Reading substitutions in a nanobody against a Dictyoglomus transcriptional regulatory protein

The starting design is a nanobody that sits across helices and neighboring loops of a transcriptional regulatory protein from Dictyoglomus, possibly a single domain of it. Every structure here is computed, and every verdict on binding comes from a prediction rather than a measurement.

Target: MKKILIVEDEQNVRGLIKETLEFLNKYEIHEAGTGKEALEKIKELNPDLVILDIMLPDIDGYTICEQIKEDPSLNSLVLILTARSSDLDKRVGYSMGADDYMTKPFGLADLITRVENLLGE

Starting nanobody: QVQLVESGGGLVQAGGSLRLSCAASGSISSDYIEGWYRQAPGKQRELVAAIDEDGSTKYADSVKGRFTISRDNAKNTVYLQMNSLKPGDTAVYYCNLRLLGPGGPPKYWGQGTQVTVSS

Modelled complex:
């Protein structure tokens, strides 16, 4: 079963993403509400996908994305999901190694489609 | 090959200003993003400001309205103008250049320059 870590500090948004993906009955879902918690869980779980908000209270999400992609022991794909929507924001995210980029507000069907595309389902 | 040299750091009182410079040597033949990052003791490195080859800019929320990134193409130099400095801006500041292209983007870092803001 593929493992997904949702990194989002806003509890309502994090819960919505979790409930949506759990409804599919395909994934083992994990959560982090801070960047520090995220880094710990990424190391512990080596998740198949990290859904990552850039705007975290403690650690810049770009830094987390880059650390994931520079660590040869990790195999995680990164979907950035954030309110930062400028073209330069997206280029920075991809330059850090992000595999896909979604902006808030987002559609749940679009989220599901992107997750399935990244995980090959 | 690209080499990056930062300058302009130092000690400044709260409310003061500093201008950091990052001179690049070498030729750049692809699209790129240049940026300033900072790292305070015990914290992760964070992006402060970025500028692309077309002059588009972005800023961290904590510095927006106070810091300005700019580029002088004739001197191949990127600047960070830091106004209204706060003790929380104390960090080592690094300039960075990321080439965009297939095979993963090569990136270059400067050695860093210390900025210390006293209360």
């Amino acid at each position: 079963m593929k493992k997904i870590l949702i990194v989002e500090d806003e509890q309502n948004v994090r819960g919505l993403i979790k409930e949506t993906l759990e409804f599919l009955n395909k994934y083992e879902i994990h959560e982090a509400g801070t960047g520090k918690e995220a880094l710990e869980k990424i190391k512990e779980l080596n998740p198949d996908l990290v859904i990552l908000d850039i705007m975290l209270p403690d650690i810049d999400g770009y830094t987390i994305c880059e650390q994931i992609k520079e660590d040869p022991s990790l195999n995680s794909l990164v979907l950035i999901l954030t309110a930062r929507s400028s073209d330069l924001d997206k280029r920075v995210g991809y330059s850090m190694g992000a595999d896909d980029y979604m902006t808030k507000p987002f559609g749940l069907a679009d989220l599901i489609t992107r997750v399935e595309n990244l995980l090959g389902e | 090959q690209v080499q990056l040299v930062e300058s302009g750091g130092g000690l400044v009182q709260a409310g003061g200003s500093l201008r950091l410079s990052c001179a690049a040597s070498g030729s750049i033949s692809s699209d790129y993003i240049e940026g300033w990052y900072r790292q305070a003791p015990g914290k992760q490195r964070e992006l402060v400001a970025a500028i692309d080859e077309d002059g588009s800019t972005k800023y961290a929320d904590s510095v927006k309205g106070r810091f300005t990134i700019s580029r002088d193409n004739a001197k191949n130099t990127v600047y960070l103008q830091m106004n209204s400095l706060k003790p929380g801006d104390t960090a080592v500041y690094y300039c960075n250049l990321r080439l965009l292209g297939p095979g993963g983007p090569p990136k270059y870092w400067g050695q860093g320059t210390q900025v210390t803001v006293s209360s």

Residues are numbered sequentially along each chain, not by an antibody scheme. In CDR1, the first binding loop, the binder's Ile33 rests on the target's Leu88, Arg91 and Val92. From CDR2, Asp52 and Glu53 form salt bridges with target Arg91, and Lys58 with target Asp89. From CDR3, Arg98 pairs with target Glu66, and Lys107 with both Glu66 and Glu70. The framework adds packing and polar contacts alongside.

All substitutions are in the binder. Each mutant is compared with the template, the best design up to that point.

1. Briefly, what does S56N/Y59L/L100Y do to predicted binding? It impairs it. In the template, binder Ser56 grazes target Leu88, Leu100 grazes target Arg91 and Ser95, and Tyr59 hydrogen-bonds through its backbone to target Arg84. Leucine could in principle keep a backbone bond, but the mutant has no reliable pose to inspect, and no single substitution can be blamed. The starting design remains the template.

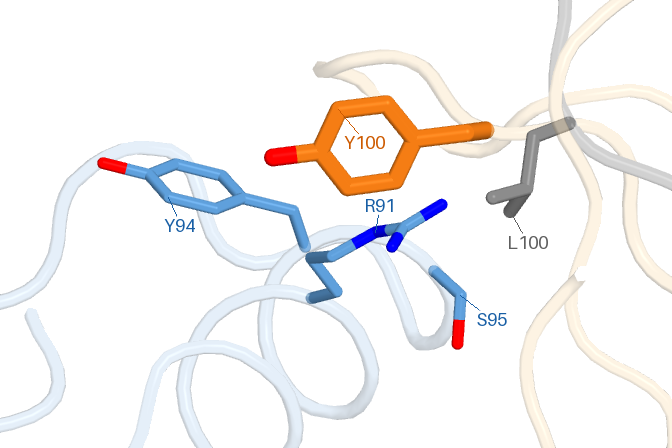
L100Y near target Arg91, Tyr94 and Ser95, with the old side chain in gray, the new one in orange and target residues in blue. These views use one predicted model apiece and draw its polar contacts as dashes; only those that persist from model to model count as bonds in the text.

2. Is Y59R/R98E a predicted gain, a loss or neutral for binding? A large loss, with no dependable pose. Binder Arg98 pairs with target Glu66 and lies against Met96, so glutamate would turn attraction into repulsion. Arginine at binder position 59 would also bring positive charge near target Arg84. Either could contribute, and both are dropped.

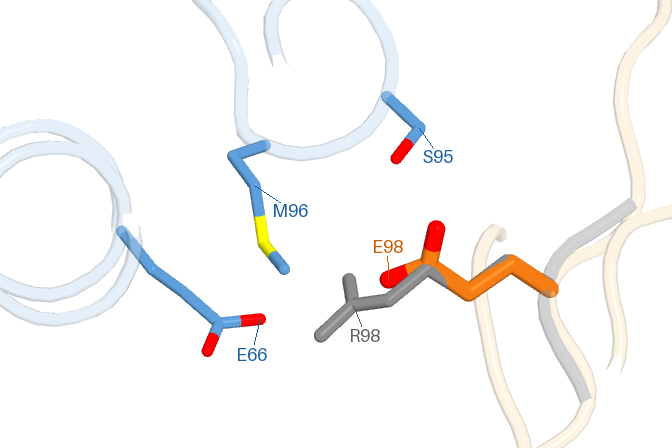
R98E laid onto the earlier design's pose, with target Glu66, Ser95 and Met96.

3. Does K58P cost us anything in predicted binding? Yes, a great deal. Binder Lys58 lies along target Leu88 and Asp89 and forms a salt bridge with the latter, though it also sits near the like-charged Arg84. The mutant cannot be placed with confidence. Proline lacks lysine's reach and constrains the backbone, so it probably gives up packing and may distort CDR2.

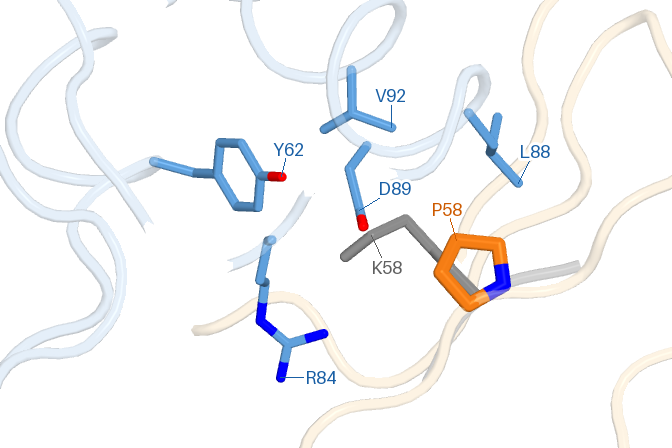
K58P superimposed on the earlier design's pose, with target Tyr62, Arg84, Leu88, Asp89 and Val92.

4. Is I33Q a neutral change as far as predicted binding goes? No, it is strongly detrimental, and the pose becomes uncertain. Binder Ile33 fits against target Leu88, Arg91 and Val92, a patch rich in hydrocarbon. Glutamine's polar amide would likely be poorly satisfied there. The template keeps its isoleucine.

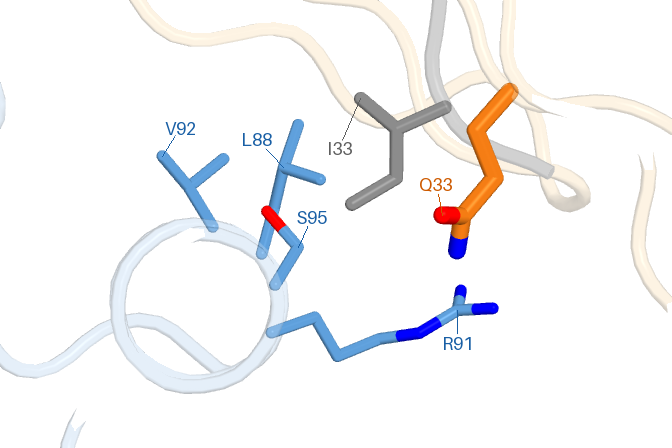
I33Q laid onto the earlier design's pose, with target Leu88, Arg91, Val92 and Ser95.

5. Is L100Y alone predicted to help or hurt? It hurts badly, leaving no trustworthy pose. Binder Leu100 only brushes target Arg91 and Ser95, so its contacts hardly explain the size of the loss. A bulky ring may crowd the interface or reshape CDR3. Oddly, mutant 1 carries the same substitution and suffers less, a warning against simply adding effects together.

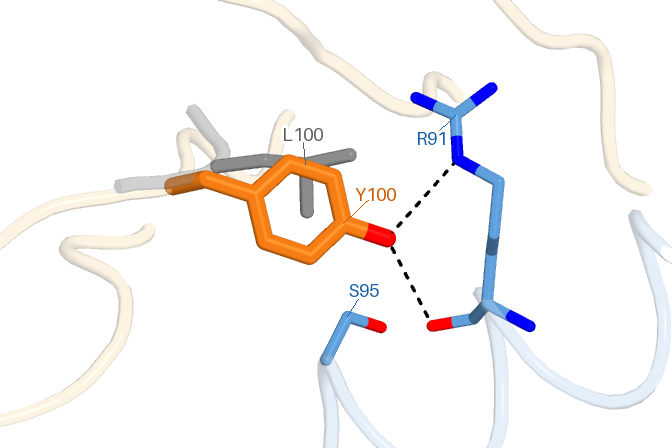
L100Y beside target Arg91 and Ser95.

6. In short, how does D52G/T57V/L100A affect predicted binding? It weakens it, and no convincing pose emerges. Binder Asp52 touches target Leu88 and pairs with Arg91, and glycine has no side chain for either job. That is a plausible cause, but binder Thr57, at the edge of target Leu88, and Leu100 change too. None of the three is kept.

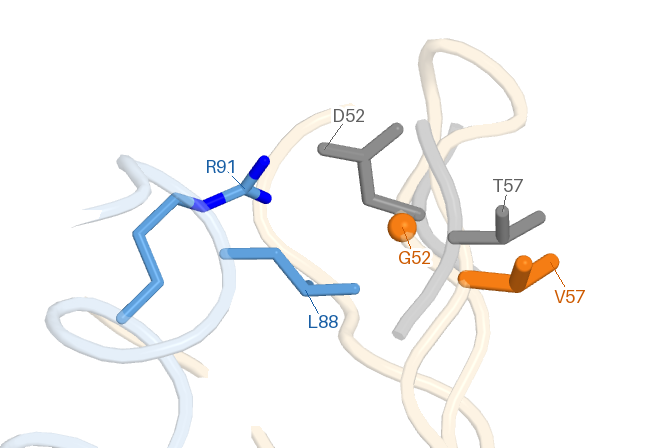
D52G and T57V near target Leu88 and Arg91.

7. Should R98H/L100S be called a gain, a loss or neutral in modelled binding? A loss, again without a settled pose. Histidine is shorter than the binder's Arg98 and mostly uncharged, so it would be a poor partner for target Glu66. Serine removes the hydrophobic bulk of binder Leu100 beside target Ser95. Their effects cannot be separated.

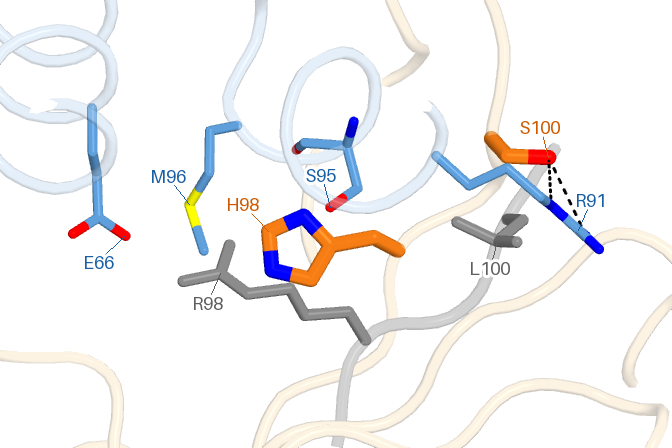
R98H and L100S with target Glu66, Arg91, Ser95 and Met96.

8. Is there a predicted binding cost to D52H/P105E? Yes, a heavy one. Histidine removes the negative charge that binder Asp52 offers target Arg91, while glutamate puts a charge where binder Pro105 rests on target Ser95. The lost salt bridge is a reasonable suspect, but the mutant's placement is too uncertain to confirm it.

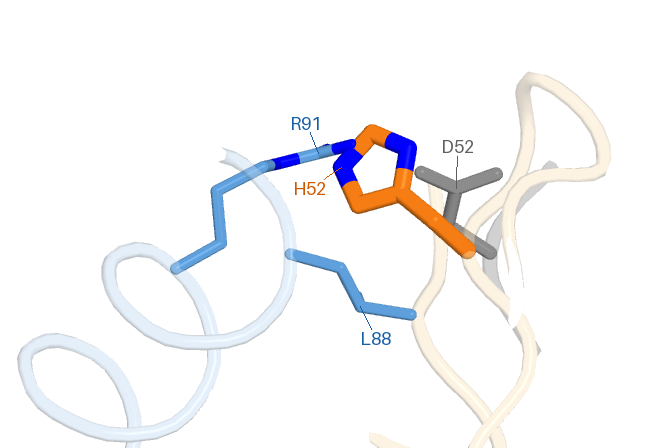
D52H set onto the earlier design's pose, with target Leu88 and Arg91.

9. Is D31E/D52P/P105S expected to leave binding unchanged? No, it is very detrimental, and no reliable pose is found. Binder Asp31 only skims target Arg91, and glutamate keeps its charge. Proline, however, cannot replace the Asp52 salt bridge to that arginine, and serine alters the binder's contact with target Ser95. Every mutant lacking Asp52 so far fares worse, although none changes it alone.

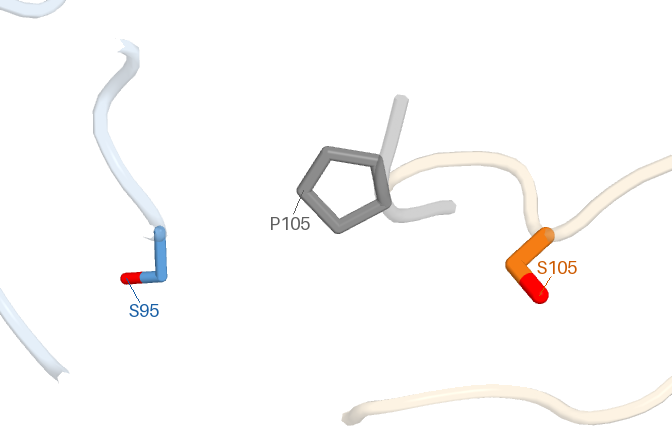
P105S laid onto the earlier design's pose, beside target Ser95.

10. Does P105T help or hurt predicted binding? It helps greatly. Binder Pro105 sits against target Ser95, whereas Thr105 hardly reaches it, so the contacts do not explain the gain. Threonine may let CDR3 adopt a more favorable shape. Glutamate and serine here appear only in combinations, so whether they could do the same is unknown. This mutant becomes the template.

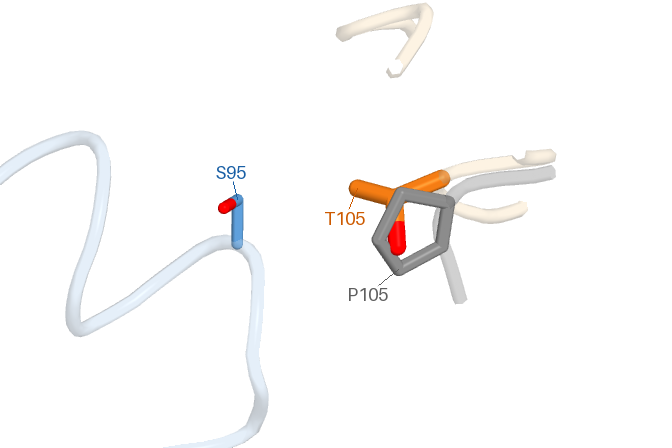
P105T beside target Ser95.

11. Briefly, what happens to predicted binding with D31N/Y32F/D54E? It is severely impaired. Binder Asn31 gains a hydrogen bond to target Arg91, Phe32 brushes that arginine as tyrosine did, and position 54 makes no lasting contact in either form. Binder Lys64 now approaches target Arg84, which may be repulsive, but the contacts account poorly for so large a drop. The P105T template stays.

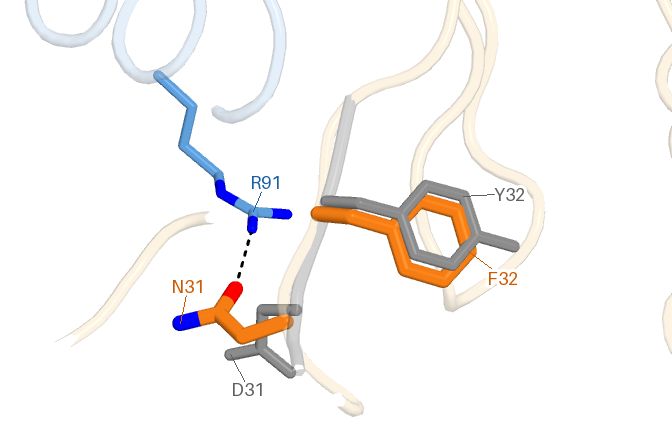
D31N and Y32F near target Arg91.

12. Does E53Y/K58R count as a predicted gain, a loss or neutral? A large loss, with the pose in doubt. Tyrosine removes the charge that binder Glu53 presents to target Arg91. Binder Lys58, which in this template also touches target Tyr62, becomes a bulkier cation that could still pair with Asp89 but would stay near Arg84. Either substitution might be responsible.

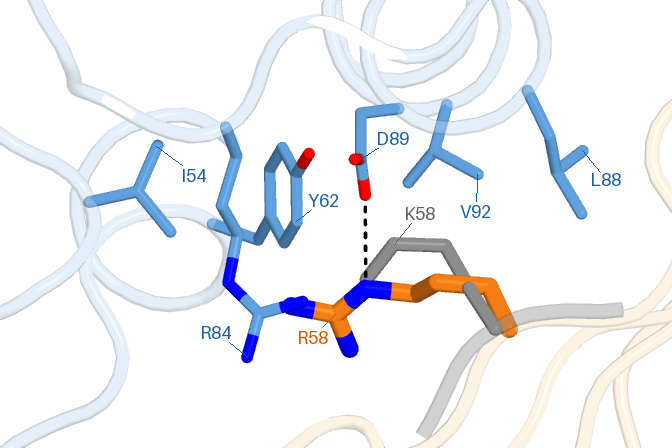
K58R among target Ile54, Tyr62, Arg84, Leu88, Asp89 and Val92.

13. Do we give up any predicted binding with L100D/K107E? Yes, a lot, and the model offers no firm pose. Binder Lys107 bridges target Glu66 and Glu70, so reversing its charge would set three acids together. Aspartate also puts a charge in place of the binder's nonpolar Leu100. Repulsion is a likely contributor, though this pair does not isolate it.

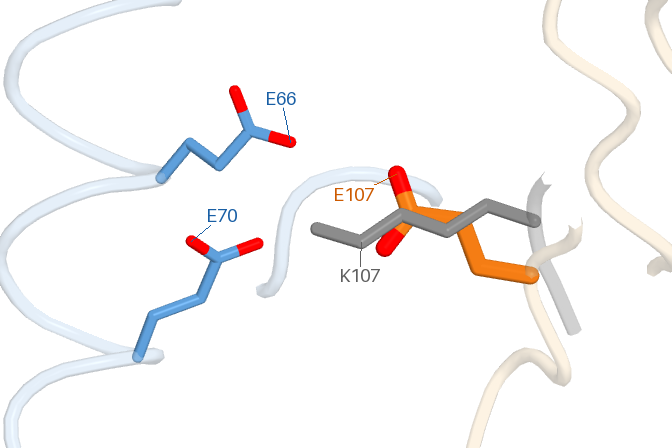
K107E with target Glu66 and Glu70.

14. Is Y32W/I33F/E53W neutral for modelled binding? No, it is highly detrimental. Three larger aromatic side chains arrive around target Arg91. Phenylalanine keeps binder position 33 hydrophobic but may not fit against target Leu88 and Val92, and Trp53 forfeits a salt bridge. With no credible pose, crowding and lost charge both remain conjectures.

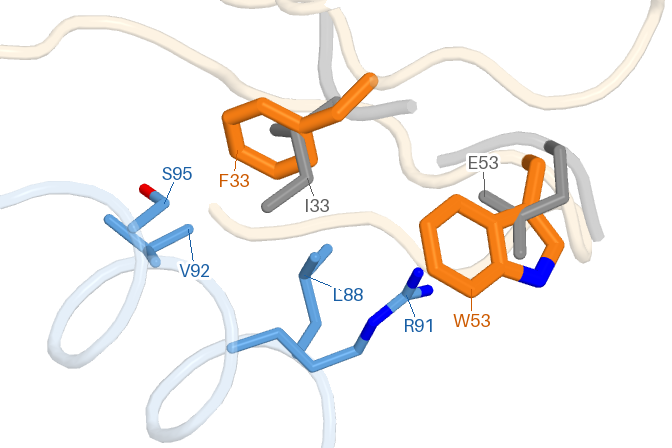
E53W and I33F overlaid on the earlier design's pose, with target Leu88, Arg91, Val92 and Ser95.

15. Would D31L/E53D/S56D be expected to help or hurt binding? It hurts substantially, and the placement is unreliable. Aspartate keeps the charge of binder Glu53 but is one carbon shorter, perhaps too short to reach target Arg91. Meanwhile binder Leu31 removes a polar group near that arginine, and Asp56 adds charge beside target Leu88. All three are discarded.

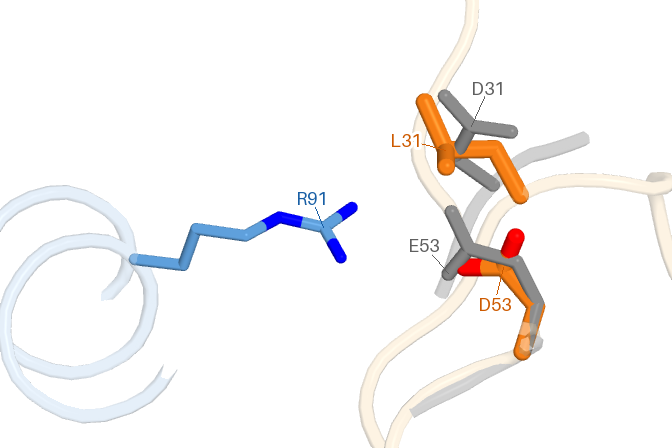
D31L and E53D laid onto the earlier design's pose, near target Arg91.

16. In brief, what is the predicted effect of S29P/K58L on binding? It impairs it. Binder Leu58 keeps touching target Leu88 and Asp89 and adds Val92, but loses Tyr62 and the salt bridge. Binder Asp31 picks up a salt bridge with target Arg91, yet the mutant still falls behind. Pro29, like the serine before it, has no stable target contact but could affect the shape of CDR1, so leucine is not necessarily at fault.

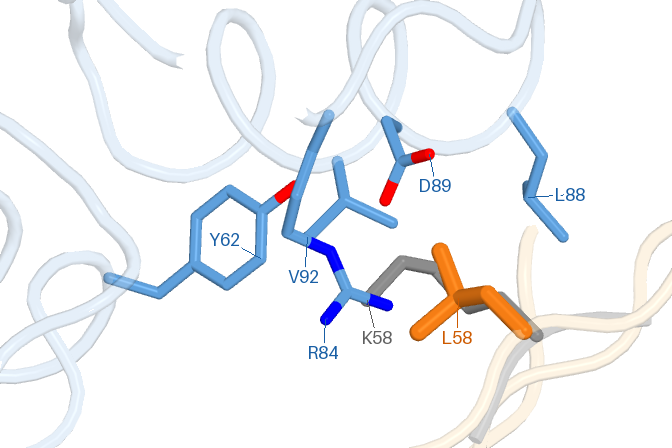
K58L among target Tyr62, Arg84, Leu88, Asp89 and Val92.

17. Is D31N/Y32F/K58M a gain, a loss or neutral for predicted binding? A gain. Binder Met58 lies against target Leu88 and Val92, giving up the Tyr62 contact and the Asp89 salt bridge but escaping the like charge of Arg84. A flexible, uncharged chain plausibly suits this spot. Binder Asn31 and Phe32 only graze target Arg91. They also appear in mutant 11, which points toward K58M, but that mutant carries D54E, so the comparison is not clean. All three substitutions enter the template.

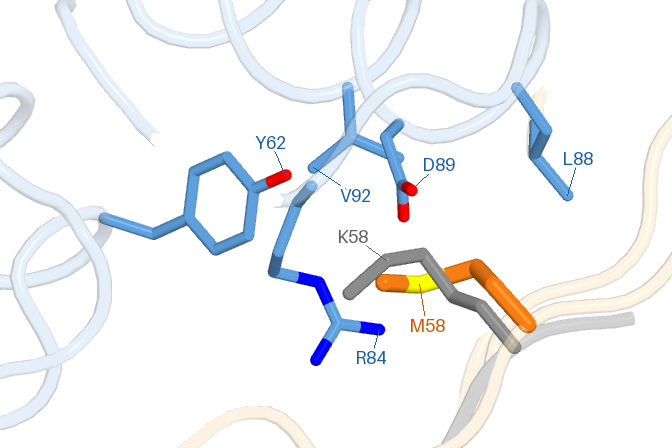
K58M among target Tyr62, Arg84, Leu88, Asp89 and Val92.

18. Does E34M/P106K cost us any predicted binding? No, it gains binding. Neither binder position holds a steady contact with the target before or after, but binder Asn31 now hydrogen-bonds to target Arg91. The effect is presumably indirect, perhaps through the way the loops settle, and cannot be assigned to either substitution. Both are carried into the template.

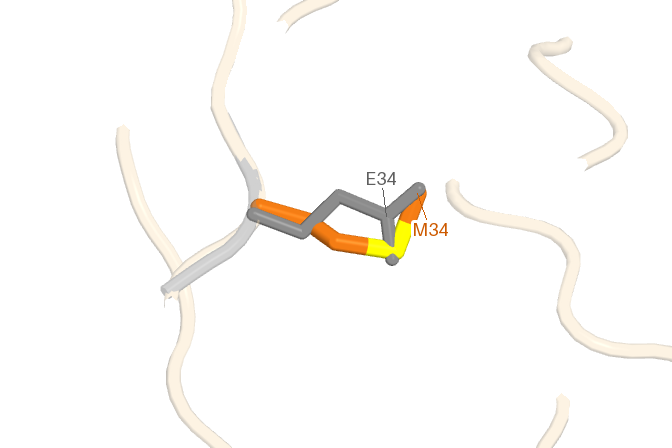
E34M, with no target residue close enough to be drawn.

19. Is M58A a neutral change for predicted binding? No, it is detrimental. In the current template, binder Met58 reaches target Tyr62, Leu88 and Val92, whereas alanine touches only Leu88. This single substitution suggests that filling the space matters, beyond simply having no charge near target Arg84. Methionine stays.

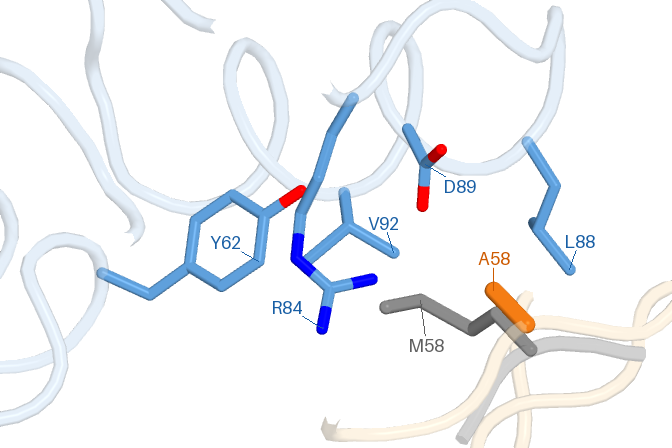
M58A among target Tyr62, Arg84, Leu88, Asp89 and Val92.

The best design overall is mutant 18, which carries D31N/Y32F/E34M/K58M/P105T/P106K. It has a confidently modelled interface and is predicted to bind far better than the starting design.

Final nanobody: QVQLVESGGGLVQAGGSLRLSCAASGSISSNFIMGWYRQAPGKQRELVAAIDEDGSTMYADSVKGRFTISRDNAKNTVYLQMNSLKPGDTAVYYCNLRLLGPGGTKKYWGQGTQVTVSS

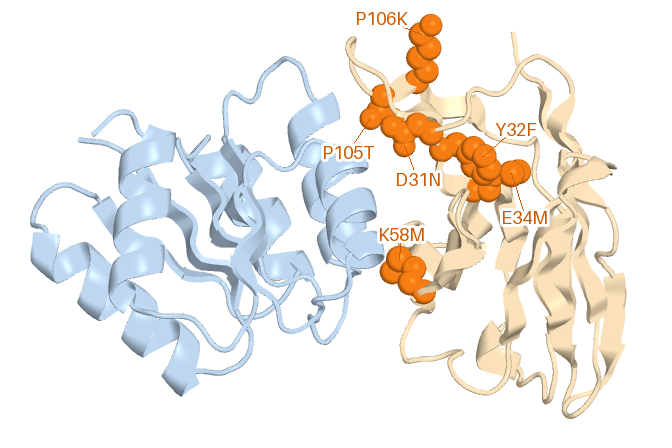
The whole final complex, with the target in pale blue, the binder in pale orange and the side chains that differ from the start as orange spheres.

What does this target want from a binder? The predictions favor hydrophobic side chains of the right shape on its Leu88 and Val92 patch: isoleucine at binder position 33, and a long, flexible methionine at 58 that also reaches target Tyr62. Around this patch they favor complementary charges. Binder Asp52 and Glu53 pair with target Arg91, supported by a hydrogen bond from Asn31, while Arg98 and Lys107 meet the target's acidic Glu66 and Glu70. The evidence for these charges comes from combined substitutions.

In CDR3, the predictions favor threonine over proline at 105, and leucine at 100, which ends up against target Ser95. The framework contacts persist but are never tested: binder Tyr37 with target Met96, Gln44 with Ile59 and Gln67, Arg45 with Thr63, Leu47 with Asp60 and Tyr62, and Asp61 with Arg84.

The clearest things to avoid in the binder, by these predictions, are glutamine at 33, proline or alanine at 58 and tyrosine at 100. Removing or reversing the charges at 52, 53, 98 and 107 also looks unfavorable.